Biochemist: The target is an ABM domain-containing protein, with this sequence: MIILAGHLKTAPELVEDLAATLRGLVEPTLKEDGCLNYHFAIYDPAAGTVLVFERWRDEAALATHLAQPAVTAVLGGWAERIDVSGVRKFDASNERGFMD

The starting binder is an antibody Fv: VH: EVQLVQSGAEVKKPGASVKVSCKASGYDIAYFGTHWVRQAPGQGLEWIGGIFLFFGRIIYRRKFQGRVTMTADTSTSTVYMELSSLRSEDTAVYYCARSEFGSFAYWGQGTLVTVSS VL: DVQVTQSPSSLSASVGDRVTITCRSSQSVNRGSGKNSLSWYLHKPGKAPQLLIWEIAFRASGVPDRFSGSGSGTDFTLTISSLQPEDFATYYCMQRDYRIATFGQGTKVEIK

Where do they meet?

Structural biologist: The site spans target K9 to L14, with D17, and a stretch from L75 to S85 that runs from a helix into a loop. Binder residues carry VH or VL here, and numbering is sequential along each chain. All structures and outcomes come from structure prediction, with no measurement of binding behind them.

Biochemist: Call the best design so far the template. The first trial is VH E100D. What happens?

Structural biologist: The glutamate, in CDR-H3, only grazes target E80. The swap is predicted to impair binding. The variant cannot be placed reliably on the target, so its contacts offer no explanation, and the template stays.

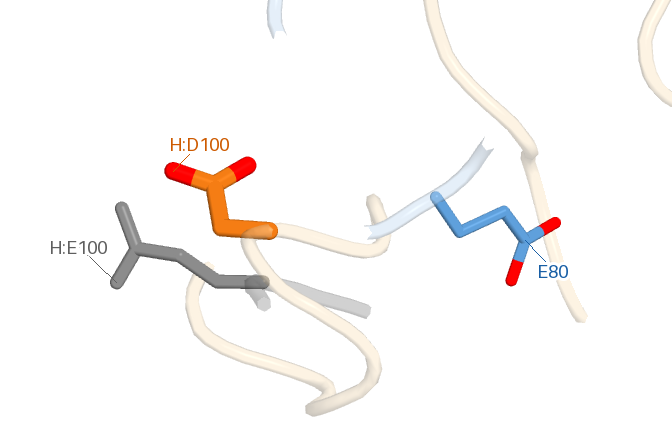
VH E100D beside target E80, with the old side chain gray, the new one orange and the target blue. Throughout, dashed lines are the polar contacts of just the one model drawn; only those that persist from model to model count as bonds in the text.

Biochemist: What about VH G33H/VL Y98L?

Structural biologist: VH G33 lies at the edge of target E80, and VL Y98 rests on target G76 and G77. The pair is computed to be unfavorable, and no dependable binding arrangement emerges. Histidine might crowd the space around target E80, but this trial cannot separate the swaps.

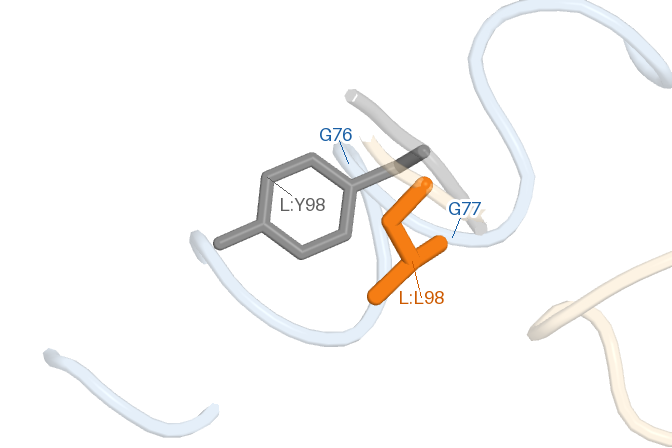
VL Y98L with target G76 and G77.

Biochemist: And VL N36M, in CDR-L1?

Structural biologist: The asparagine brushes target R81. Methionine is predicted to be tolerated, without displacing the template. It forms a backbone hydrogen bond to target R81, as does VL G34, so extra hydrogen bonds need not bring a net gain.

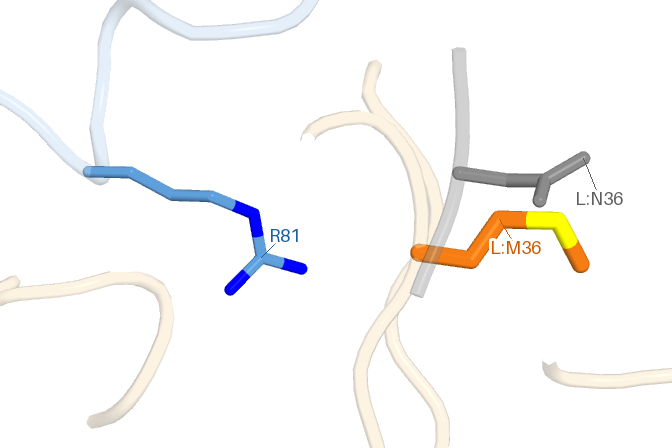
VL N36M with target R81.

Biochemist: In the same loop, what does VL G32V/G34I do?

Structural biologist: Both glycines hydrogen bond through their backbones, VL G32 to target T21 and VL G34 to the backbone of target G77. Predicted binding is about unchanged, and neither swap is kept. The valine has no lasting contact, while the isoleucine lies against target W78 and R81 and makes a backbone hydrogen bond to the latter. Gains and losses may cancel.

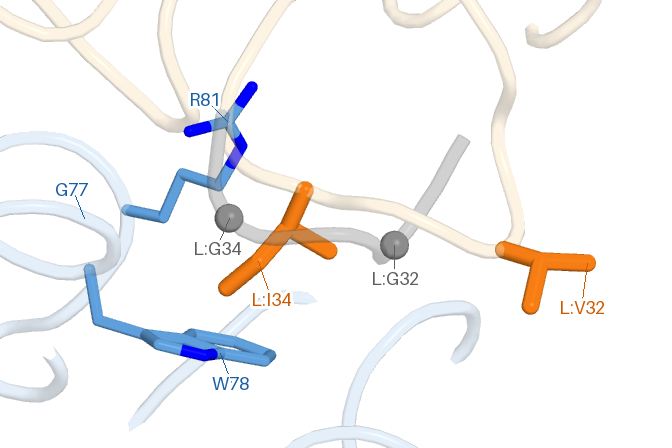
VL G32V/G34I with target G77, W78 and R81, the old binder superimposed on the new pose.

Biochemist: How does VH F54L/VL Y98G fare?

Structural biologist: VH F54 sits against target V84, and VL Y98 covers target G76 and G77. The pair is predicted to be tolerated, leaving the template as it is. Leucine still reaches target V84, whereas glycine hardly meets target G76. Neither aromatic ring seems essential.

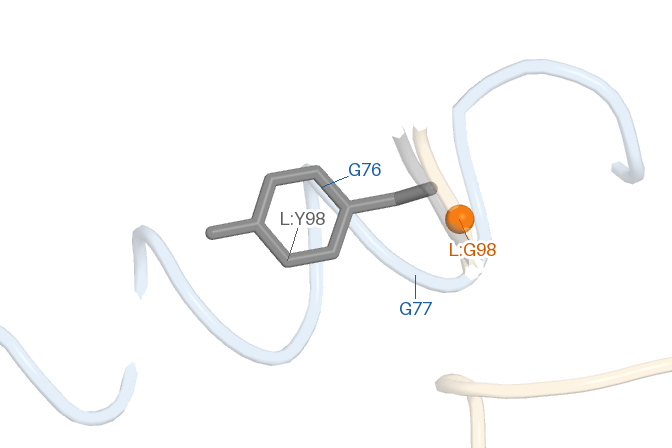
VL Y98G with target G76 and G77.

Biochemist: What comes of VH F101W, in CDR-H3?

Structural biologist: The phenylalanine nestles against target T10, A11 and R81, with a hydrogen bond between its backbone and that of target E80. Tryptophan is predicted to improve binding and enters the template. It keeps those contacts and adds target K9 and I82, although VL R31 loses its salt bridge to target D17. The larger ring probably spans the two segments of the site more fully.

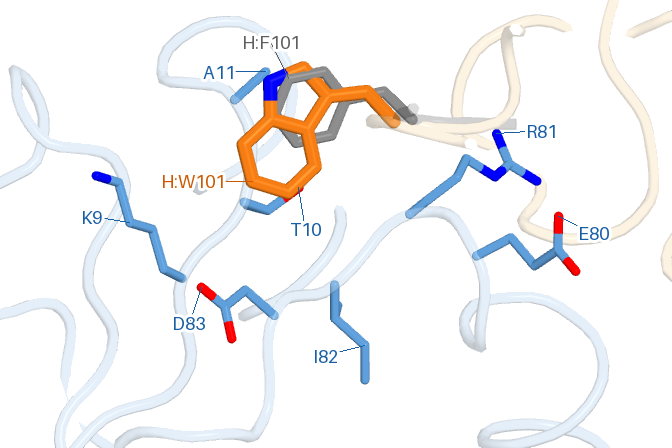
VH F101W with target K9, T10, A11, E80, R81, I82 and D83.

Biochemist: And VL E55N, in CDR-L2?

Structural biologist: The glutamate leans on target L14 and forms a salt bridge with target R81. The variant is expected to bind about equally well and is not carried forward. Asparagine only skims both residues, while VL S37 gains a hydrogen bond to target R81, which may offset the lost charge pair.

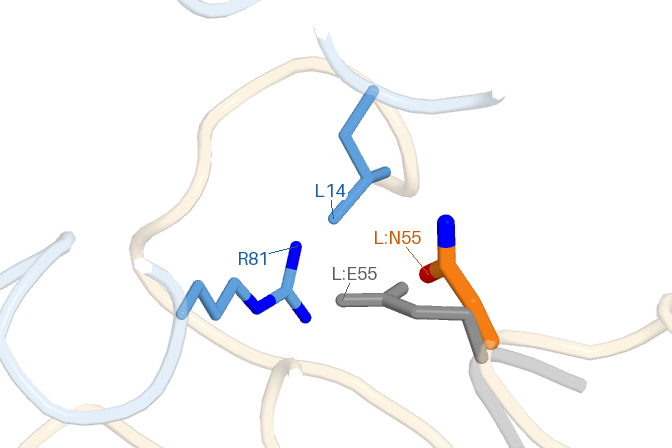
VL E55N with target L14 and R81.

Biochemist: What does VH F32S do in CDR-H1?

Structural biologist: The phenylalanine makes only glancing contact with target D83. The swap is computed to be neutral, so the template holds. Serine finds no stable partner, and the salt bridge from VL R31 to target D17 returns. The ring apparently contributes little here.

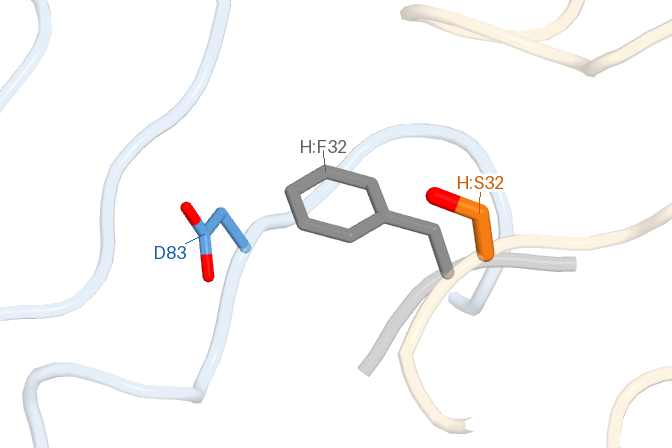
VH F32S with target D83.

Biochemist: How about VL Y98S, in CDR-L3?

Structural biologist: In this template the tyrosine rests on target G76. Serine is predicted to be tolerated, but is not adopted. It lightly touches target G76 and G77, and VL R31 again pairs with target D17. This tolerance hints that VH G33H was the trouble in the earlier pair, though VL Y98L alone is untested.

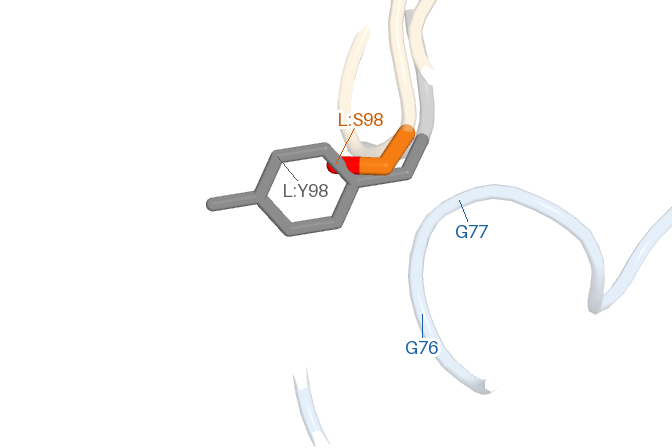
VL Y98S with target G76 and G77.

Biochemist: What happens with VH W101Y?

Structural biologist: The tryptophan contacts target K9, T10, A11, R81 and I82, and its backbone bonds to that of target E80. The tyrosine variant is a poorer predicted binder, so tryptophan stays. Tyrosine keeps the backbone bond but gives up target K9 and I82, matching the footprint of phenylalanine. A hydroxyl seemingly cannot replace the breadth of a fused ring.

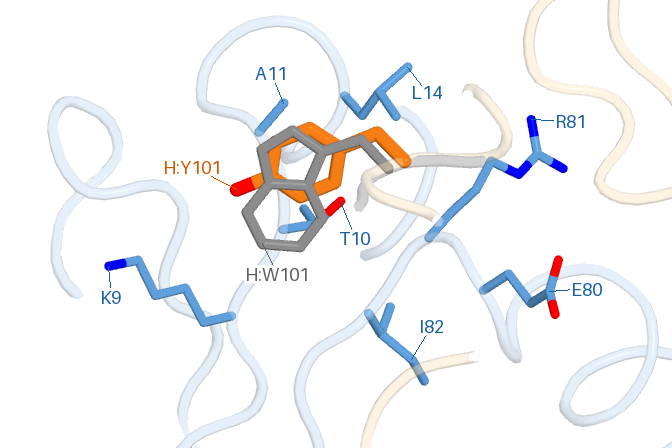
VH W101Y with target K9, T10, A11, L14, E80, R81 and I82.

Biochemist: And VH F54A, in CDR-H2?

Structural biologist: That phenylalanine still lies against target V84. The swap is predicted to be advantageous and joins the template. Alanine makes no persistent contact itself, but neighboring VH F55 now reaches target I82 and V84. Removing bulk may let the neighbor settle onto this hydrophobic patch, whereas the earlier leucine still occupied the spot beside target V84.

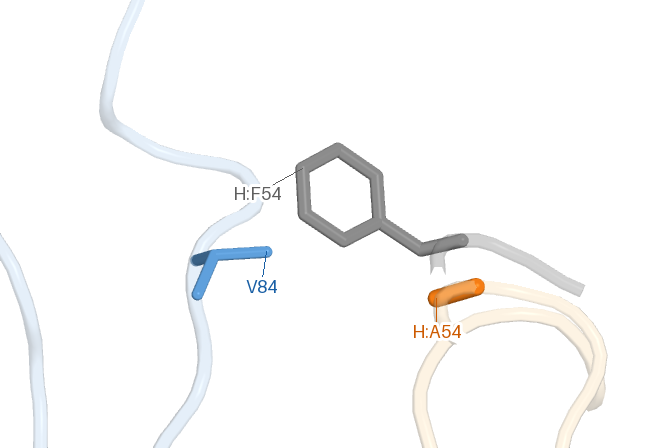
VH F54A with target V84.

Biochemist: What about VL E55D?

Structural biologist: The glutamate still touches target L14 and pairs with target R81. The aspartate variant is expected to be a stronger binder and becomes the template. The shorter side chain loses the salt bridge and scarcely meets target L14. Elsewhere, VH W101 gains target D83 and VH F55 loses target V84. These contacts do not readily explain the result. Since similarly sized asparagine was neutral in an earlier template, short length and negative charge may matter together.

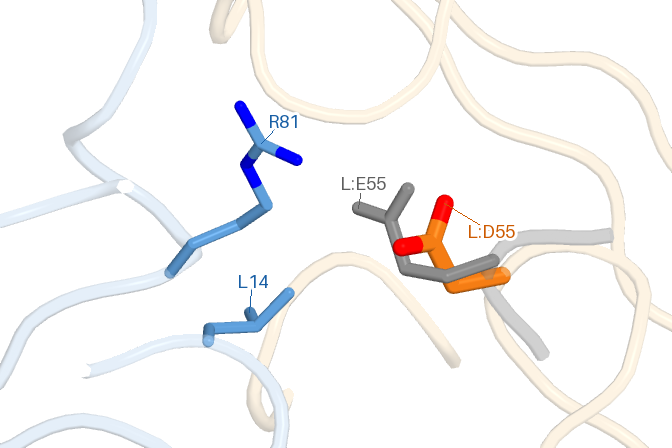
VL E55D with target L14 and R81.

Biochemist: How does VH F32R/VL R96F turn out?

Structural biologist: By now VH F32 rests against target D83, while VL R96 in CDR-L3 forms a salt bridge with target E80. The pair is computed to be favorable, and both swaps enter the template. VH R32 keeps the contact with target D83 and adds a salt bridge to it. VL F96 lies against target E80, VL Y98 gains target E80 and R81, and VL G34 makes a backbone hydrogen bond to target R81. The new charge pair and closer packing may outweigh the lost bridge, but neither swap can be credited alone.

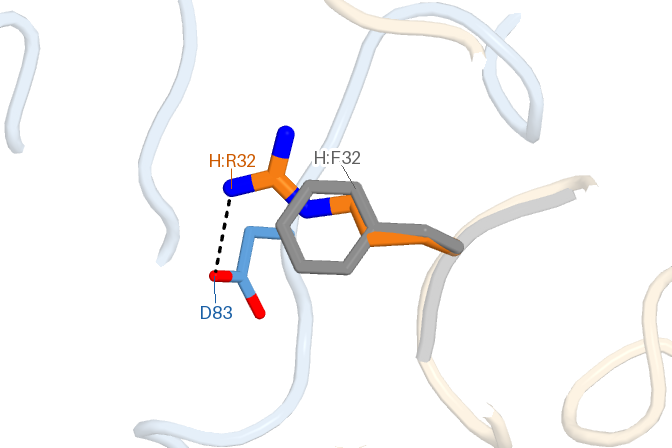
VH F32R with target D83.

Biochemist: And VL F58N, in CDR-L2?

Structural biologist: The phenylalanine lies along target E13. Asparagine is predicted to leave binding much the same, and the template is retained. It only just reaches target E13, which suggests that this contact carries little weight.

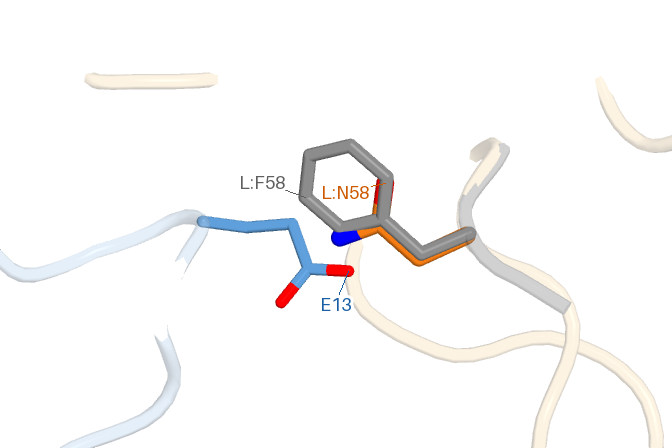
VL F58N with target E13.

Biochemist: What does VH W101D do?

Structural biologist: The tryptophan now spans target K9, T10, A11, R81, I82 and D83. The swap is predicted to be severely damaging and is dropped. Aspartate holds none of those contacts. The likely cause is the loss of a broad packing surface, perhaps compounded by placing a negative charge near target E80 and D83.

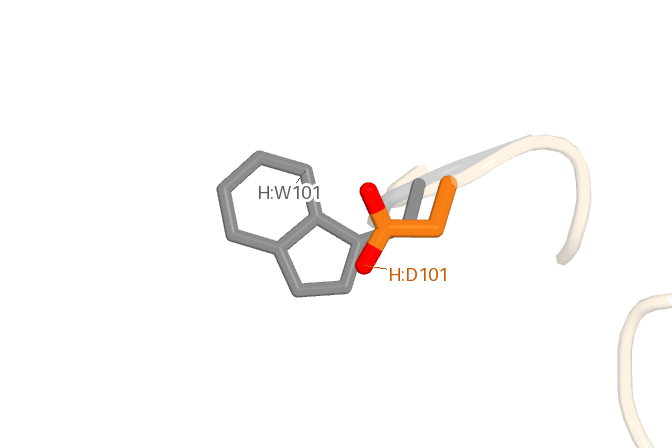
VH W101D, with the old binder superimposed on the new pose.

Biochemist: What about VL W54V, in the framework?

Structural biologist: This tryptophan covers target A11, E13 and L14. The valine variant is expected to be a weaker binder, so the template stands. Valine has no consistent contact with the target. Although hydrophobic, it is probably too short to reach the surface the ring covers.

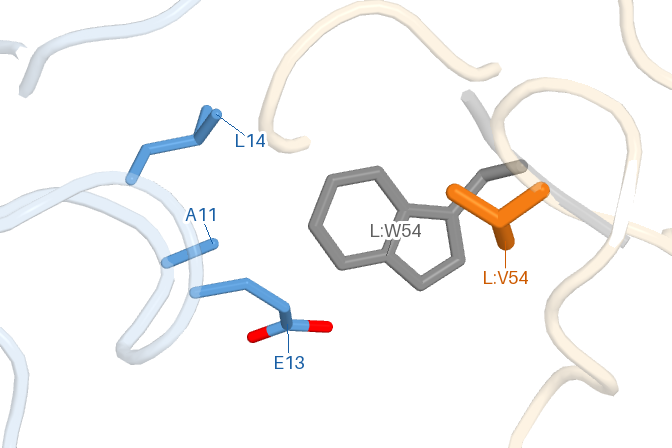
VL W54V with target A11, E13 and L14.

Biochemist: Which design comes out best overall?

Structural biologist: The one carrying VH F32R/F54A/F101W and VL E55D/R96F. It is a far better predicted binder than the start, with a confidently modelled interface. Its sequence is: VH: EVQLVQSGAEVKKPGASVKVSCKASGYDIAYRGTHWVRQAPGQGLEWIGGIFLAFGRIIYRRKFQGRVTMTADTSTSTVYMELSSLRSEDTAVYYCARSEWGSFAYWGQGTLVTVSS VL: DVQVTQSPSSLSASVGDRVTITCRSSQSVNRGSGKNSLSWYLHKPGKAPQLLIWDIAFRASGVPDRFSGSGSGTDFTLTISSLQPEDFATYYCMQFDYRIATFGQGTKVEIK

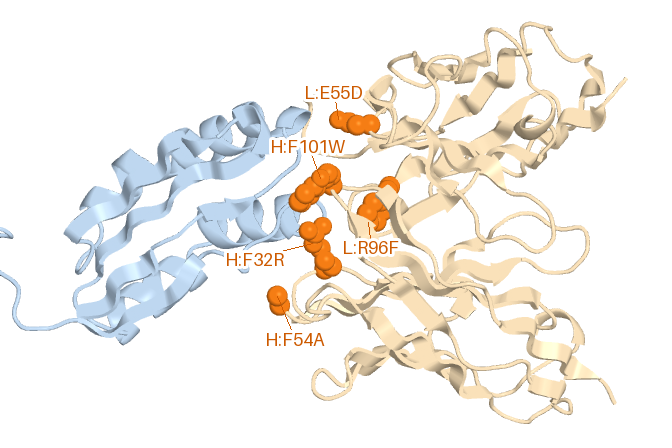
The whole final complex, with the target pale blue, the binder pale orange and side chains that differ from the start as orange spheres.

Biochemist: So what does this target want from a binder?

Structural biologist: Above all, the predictions favor broad aromatic side chains at two positions. Tryptophan at VH 101 bridges target K9 to A11 and R81 to D83, outdoing phenylalanine and tyrosine. The framework residue VL W54 covers target A11, E13 and L14.

In the best model, target E80 is held by hydrogen bonds from VH H35, VH S99 and the backbone of VH G102, with VH F52, VL F96 and VL Y98 around it. A small residue is favored at VH 54, beside VH F55, which in that model lies on target L75, A79, I82 and V84. Aspartate is preferred at VL 55, and arginine at VH 32, facing target D83, is favored together with phenylalanine at VL 96. There is more latitude at VL 36, VL 58 and VL 98.

The predictions argue against shrinking either tryptophan, especially to an acid at VH 101, against shortening VH E100, and against combining VH G33H with VL Y98L. They also caution against judging a design by its salt bridges, since several favored variants give one up.